# A minibinder and its variants against a Paenibacillus DUF1292 protein

The starting design was a helical minibinder of 85 residues, for which modelling found no reliable position on its target, a DUF1292 domain-containing protein from Paenibacillus. All structures, and the effect of every mutation, were inferred from predictions rather than measured.

Target sequence: MTNYSREDLSWTSDLKEAFDGDVELQDEQGHAVRMELEAEFKVGNQRYAVLRRPGAAAGEHELYHVSSSTDGEVSITTIEDDDEWEDISELYDECTLPEL

Starting design: SRRKARRLLAKFRAAALRSGPPMEFIYESNARLVEGGEPPAFTAEELRRALDGAPEELQVIFVRLLRRLDRFMGIEPIREFRRSQ

Predicted complex (target, then binder):
């Protein structure tokens, strides 16, 4: 069982530089969904993005995996491992929220 | 996992006690879900009103904790608690 600490999270700017703050995802039907980029970071070798739907309440965000192909194409995908999702979400919250 | 859900509930309880009775009720309903499998006993509108009544510093914390808990329990995220602007 792996516990993360705040030192394990490194802020990055790759998506901000590539997309200037807005990210477009496709839903299961192929429809475009525009998302606002809240943050991006890495933990170890895995990169993550925190996105918000337009009009979302504060704290209402979505966490995703980020990967790049050898062609430089960026892929943003669902985190399917619930334990990973919770551990990374908790780490992000510890780094970004007032003392809980 | 149930252990992680219980850890989330403990954080939720601490924040709910700082907020008062409306969020304490939301906490109690989620505790019954985690321990006994009972569905939450509140509507999306009741949650939104409880969140709106909470101190602003706690609202973000509650939204994040509730979404994490919903994910672990395999229930639909509560989408209707978005704040009106």
């Amino acid at each position: 069982m792996t516990n993360y600490s705040r030192e394990d999270l490194s802020w990055t700017s790759d998506l901000k530089e590539a997309f200037d703050g807005d990210v477009e995802l496709q839903d299961e039907q192929g429809h475009a969904v525009r998302m606002e980029l809240e943050a991006e970071f890495k933990v170890g070798n895995q990169r993550y993005a925190v996105l918000r739907r337009p009009g979302a309440a504060a704290g209402e965000h979505e966490l995703y995996h980020v990967s790049s192909s050898t062609d430089g194409e960026v892929s943003i995908t669902t985190i399917e491992d619930d334990d990973e999702w919770e551990d990374i979400s908790e780490l992000y919250d510890e780094c970004t929220l007032p003392e809980l | 996992s149930r252990r992680k859900a219980r850890r989330l509930l403990a954080k939720f309880r601490a924040a709910a006690l700082r907020s008062g009775p409306p969020m304490e009720f939301i906490y109690e309903s989620n505790a019954r879900l985690v321990e006994g499998g009972e569905p939450p006993a509140f509507t999306a509108e009741e949650l939104r009103r409880a969140l709106d009544g909470a101190p602003e510093e706690l609202q973000v914390i509650f939204v994040r904790l509730l979404r994490r808990l919903d994910r672990f329990m395999g229930i639909e995220p509560i989408r209707e608690f978005r704040r009106s602007q």

Each candidate was compared with its parent sequence, the best design up to that point. Mutations always refer to the binder.

(1) Glutamate in place of Arg68, on the fourth helix, ranked worse than the starting design. The mutation reversed a charge, but neither sequence could be placed reliably on the target, so contacts offered no explanation.

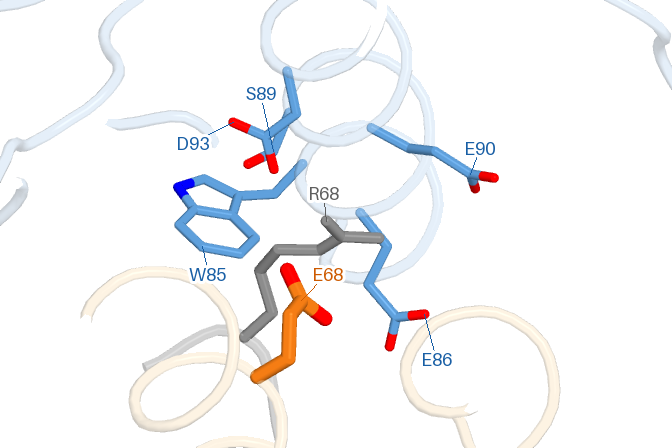
Glutamate in place of Arg68 near target Glu86, Glu90 and Asp93, with the old side chain gray, the new one orange and target residues blue. Dashes in these pictures mark polar contacts in a single prediction; the description keeps to bonds found in a majority of the models.

(2) Asparagine in place of Arg68 was computed to be unfavorable, and the placement remained uncertain. Since acidic and neutral replacements both lost ground, a positive charge here may have suited this acid-rich target.

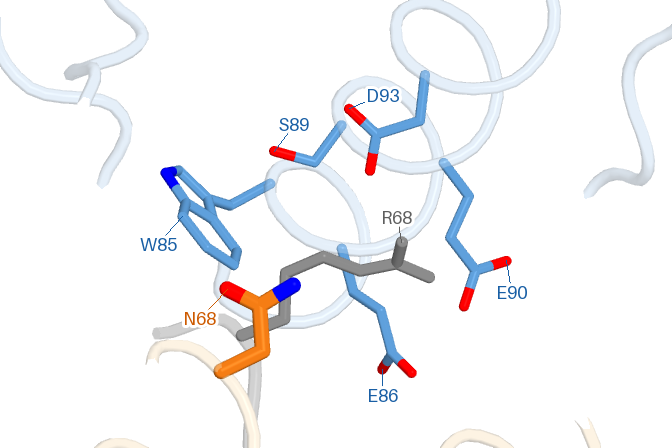
Asparagine in place of Arg68, near target Trp85, Glu86, Ser89, Glu90 and Asp93.

(3) Leucine in place of Arg82, on the fifth helix, ranked better and gave the new parent sequence. The binder now took a defined position, with leucine just grazing Glu60 in a target loop. So slight a contact did not explain the gain.

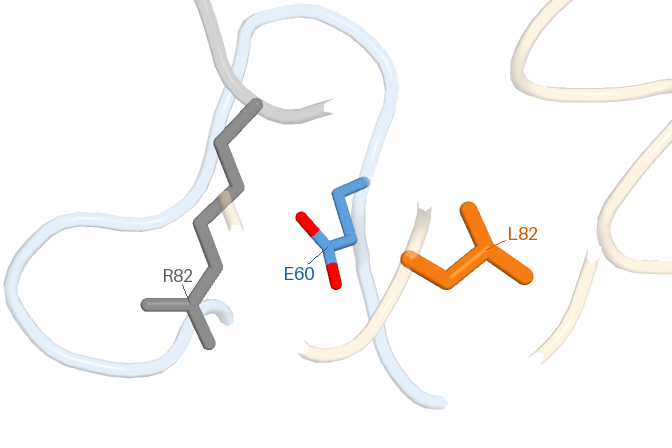
Leucine in place of Arg82 beside target Glu60, with the old binder laid onto the new pose.

(4) Alanine in place of Arg18, together with proline in place of Arg64, ranked far worse. In the parent, Arg18 on the first helix rested against target Leu100. Arg64 on the fourth formed salt bridges to target Glu38 and Asp93, hydrogen-bonded to Thr96 and the Gly59 backbone, and lay against His61 and Leu97. The candidate had no reliable placement. Proline could not supply those bonds and may have distorted the helix, although the two mutations were not separated.

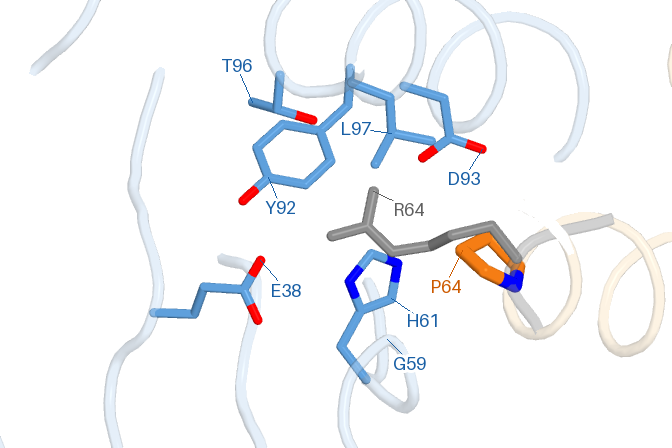
Proline in place of Arg64, laid onto the earlier pose near target Glu38, Gly59 and Asp93.

(5) Isoleucine in place of Leu8 and phenylalanine in place of Leu82 were computed to be favorable together, and both were carried forward. On the first helix, isoleucine touched target Glu86 as leucine had. Phenylalanine lay more fully against target Glu60, a plausible source of the gain, though neither mutation was tested alone.

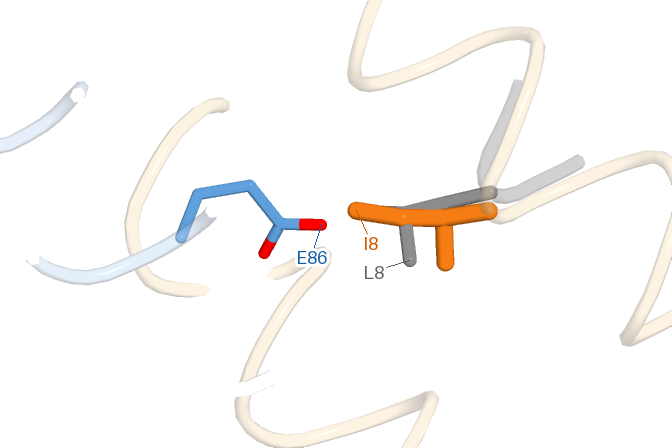
Isoleucine in place of Leu8, beside target Glu86.

(6) With glutamate in place of Arg64, the candidate ranked far worse. It no longer settled into a defined position. The mutation put a negative charge where arginine had paired with target Glu38 and Asp93. Because glutamate is comfortable in helices, the result suggested that the arginine side chain itself mattered.

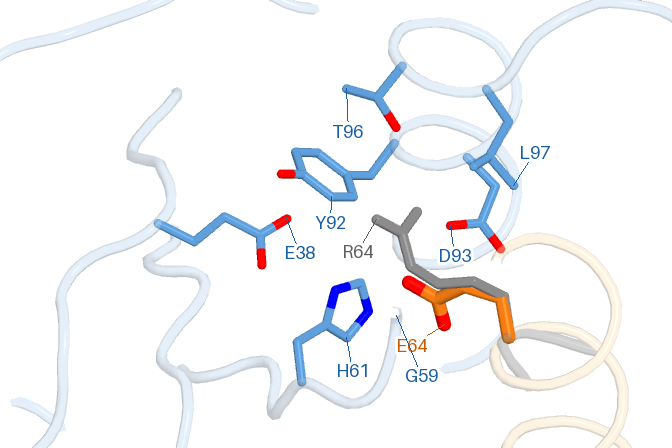
Glutamate in place of Arg64, laid onto the earlier pose near target Glu38, His61 and Asp93.

(7) Methionine in place of Lys4, on the first helix, was computed to be strongly unfavorable. Lysine had formed salt bridges to target Asp83 and Asp87 and a hydrogen bond to the Asp83 backbone. Methionine only leaned on target Asp83 and Glu86, and the salt bridge from binder Lys11 to target Glu94 also disappeared. Similar length apparently could not make up for the missing charge.

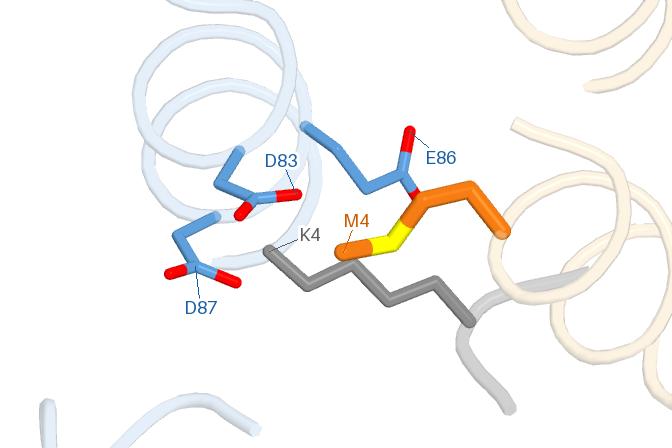
Methionine in place of Lys4, among target Asp83, Glu86 and Asp87.

(8) Phenylalanine in place of Arg71, on the fourth helix, ranked worse. Arginine had lain against target Trp85 while pairing with Asp82 and hydrogen-bonding to the Ile79 backbone. The ring touched Trp85 and Asp82 but could make neither polar interaction, which probably accounted for the decline.

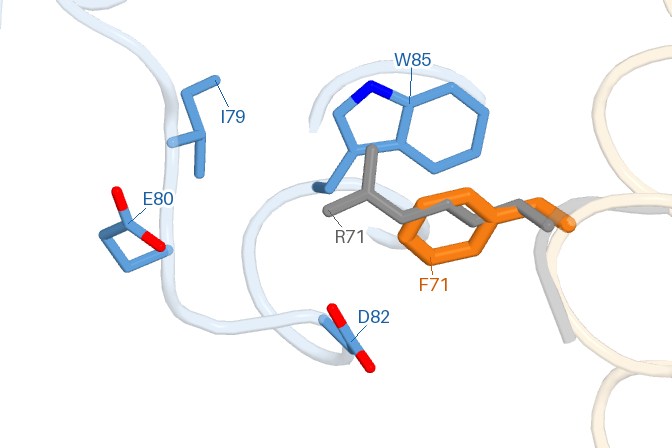
Phenylalanine in place of Arg71, near target Ile79, Asp82 and Trp85.

(9) Tyrosine in place of Arg71 was computed to be unfavorable. It kept contact with target Trp85 and hydrogen-bonded to Asp82, but the salt bridge and the bond to Ile79 were gone. Binder Lys4 also lost its salt bridge to target Asp83. A neutral hydroxyl seemed an inadequate substitute for the charged guanidinium group.

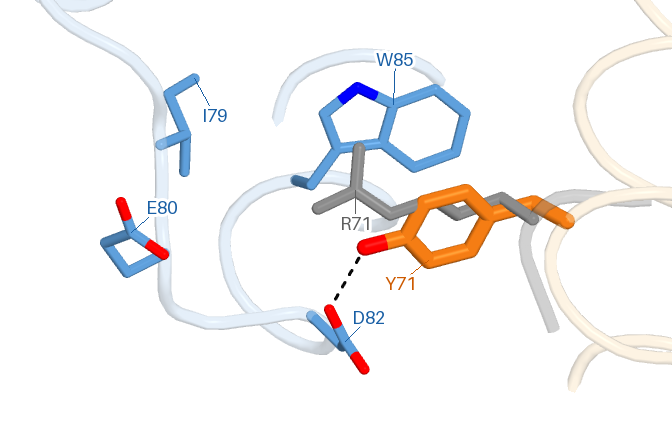
Tyrosine in place of Arg71, near target Ile79, Asp82 and Trp85.

(10) A candidate with phenylalanine in place of Arg71 and serine in place of Phe82 ranked far worse. Its placement was uncertain. The first mutation had cost less on its own, so serine probably added to the damage, perhaps by removing the ring that covered target Glu60.

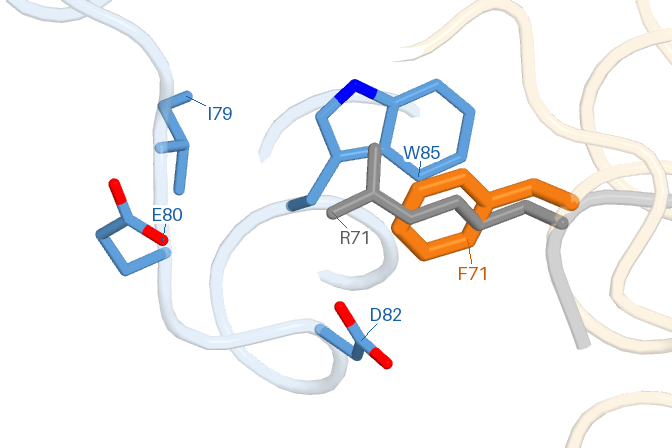
Phenylalanine in place of Arg71, with target Ile79, Glu80, Asp82 and Trp85.

(11) Glutamine in place of Arg67, on the fourth helix, ranked far better and entered the parent sequence. Arginine had formed a salt bridge to target Glu60 and touched Trp85. Glutamine instead lay against Glu60 and hydrogen-bonded to the backbone of target His61. Nearby, binder Arg64 settled against target Gly59 and gave up its salt bridge to Glu38. The shorter amide appeared to fit this loop well enough to outweigh the lost charge pairs.

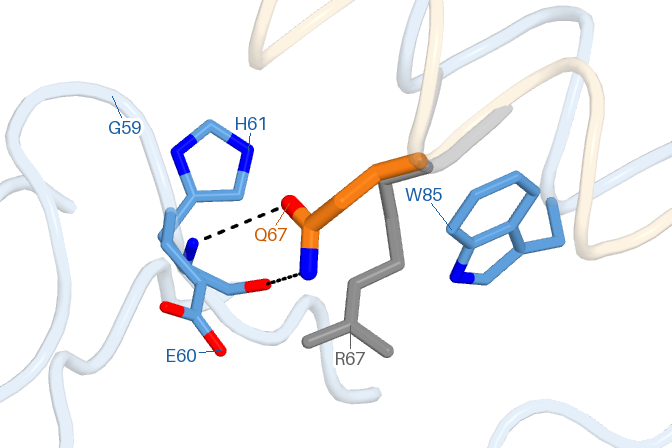
Glutamine in place of Arg67, near target Gly59, Glu60, His61 and Trp85.

(12) Leucine in place of Val63, combined with glutamine in place of Arg64, was computed to be strongly unfavorable. Val63 had fitted against target Gly59 and Glu60, while Arg64 linked that loop to target Asp93 and Leu97. No dependable placement remained. The result agreed with the earlier replacements of Arg64, though the bulkier leucine may have contributed.

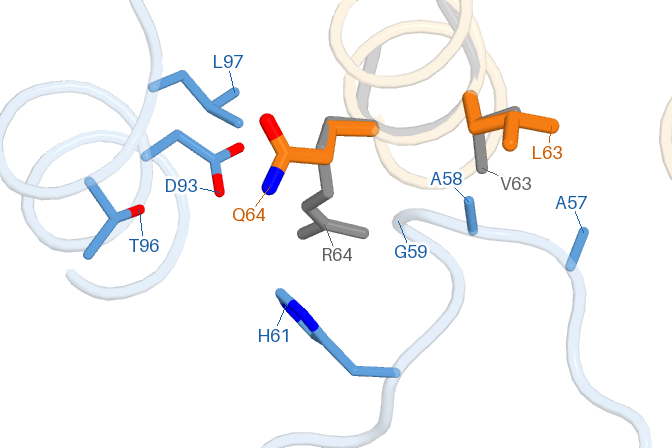
Leucine in place of Val63 and glutamine in place of Arg64, laid onto the earlier pose near target Gly59, His61 and Asp93.

(13) Methionine in place of Arg7 and arginine in place of Phe82 together ranked far worse. From the first helix, Arg7 had formed salt bridges to target Asp87 and Glu90 and touched Met1 and Thr2; methionine found no lasting partner. Arg82 gained a salt bridge to target Glu60, but binder Gln67 no longer lay against that residue. Either mutation could have contributed to the loss.

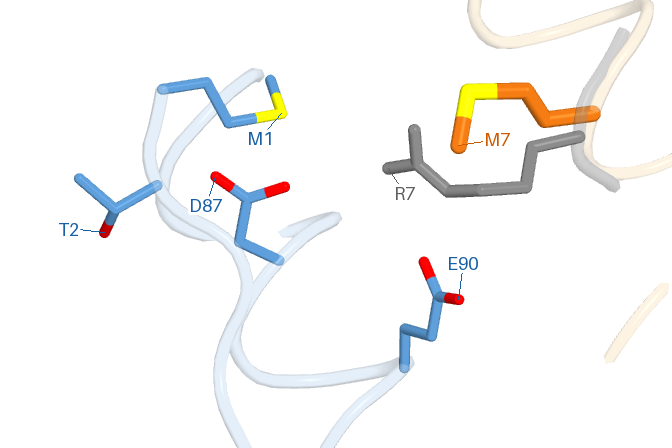
Methionine in place of Arg7, near target Met1, Thr2, Asp87 and Glu90.

(14) Valine in place of Arg7 was computed to be strongly unfavorable. The short side chain only brushed target Met1, and the salt bridges to Asp87 and Glu90 were lost. This single mutation pointed to a need for reach and positive charge at the position.

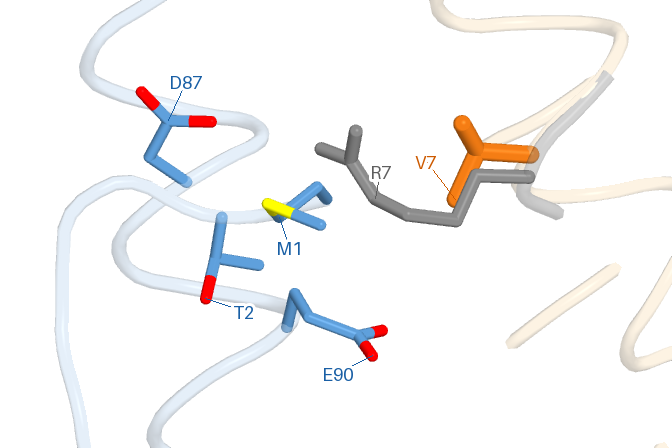
Valine in place of Arg7, near target Met1, Thr2, Asp87 and Glu90.

(15) With tyrosine in place of Phe82, the candidate ranked worse. Both rings rested on target Glu60. Elsewhere, binder Val60 gained contact with target Leu97, and binder Arg7 lost contact with target Thr2. These shifts did not clearly explain the cost of the added hydroxyl.

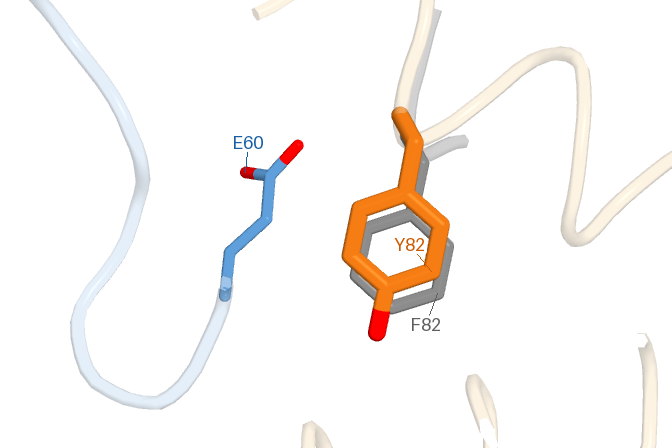
Tyrosine in place of Phe82, beside target Glu60.

(16) Leucine in place of Arg71 ranked far worse. It touched target Asp82 but lost the salt bridge, the bond to the Ile79 backbone and the contact with Trp85. The aromatic replacements had kept that last contact, which may explain their smaller penalties, although they came from an earlier parent.

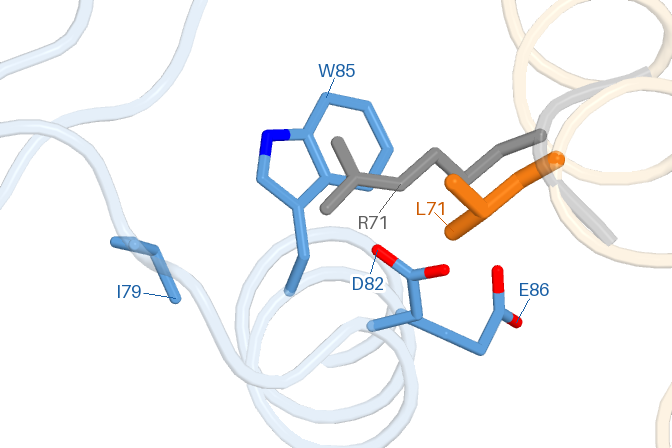
Leucine in place of Arg71, near target Ile79, Asp82 and Trp85.

(17) Alanine in place of Val63 was computed to be unfavorable. Valine had sat against target Gly59 and Glu60, whereas alanine only skimmed Ala58 and Gly59, and binder Val60 lost contact with target Ala58. A methyl group was probably too small to fill the space beside the loop.

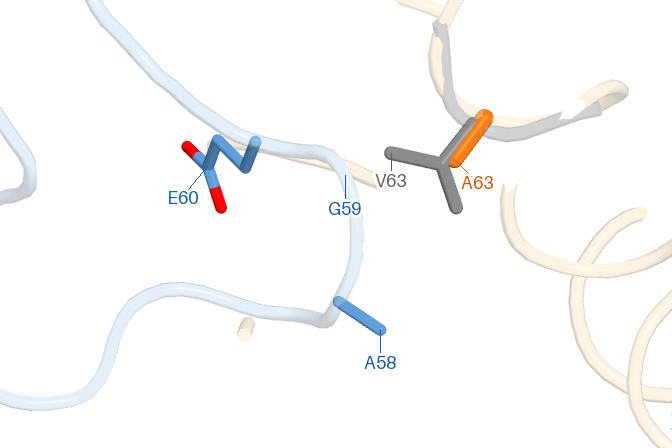
Alanine in place of Val63, beside target Ala58, Gly59 and Glu60.

The best design was candidate 11, which carried isoleucine in place of Leu8, glutamine in place of Arg67 and phenylalanine in place of Arg82. It ranked far better than the starting design, and its interface was predicted with confidence.

Final design: SRRKARRILAKFRAAALRSGPPMEFIYESNARLVEGGEPPAFTAEELRRALDGAPEELQVIFVRLLQRLDRFMGIEPIREFFRSQ

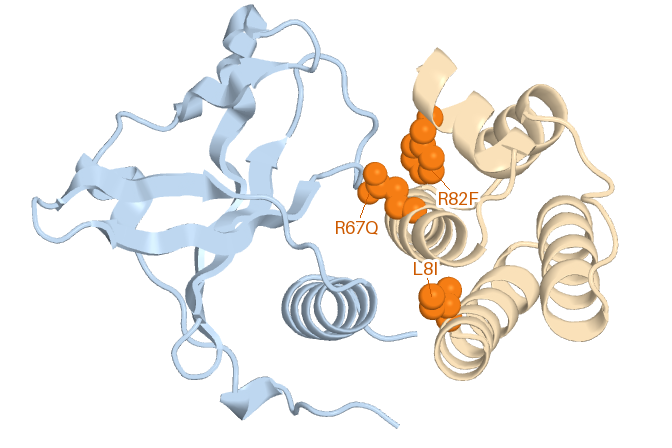
The final complex, with the target pale blue, the binder pale orange and the side chains that differ from the start as orange spheres.

Against the target's acidic helical surface, the predictions favored long, positively charged side chains on the binder's first and fourth helices. Lys4 paired with target Asp87, Arg7 with Asp87 and Glu90, Arg64 with Asp93, Arg68 with Glu86, Glu90 and Asp93, and Arg71 with Asp82. Arg64 and Arg71 also bonded to the target backbone. Binder Ala15 and Ile61 added nonpolar contacts near the target's C-terminus but were never varied.

At the target loop from Ala58 to His61, the predictions favored neutral, closely fitting binder residues: valine at 63, glutamine at 67 to reach the backbone, and phenylalanine at 82. They argued against neutral or acidic replacements at the five basic positions above, against shrinking Val63, and against polar groups at 82. Charge pairing alone was a poor guide at this loop, where designs with a salt bridge to target Glu60 ranked below the one that lay against it with neutral side chains.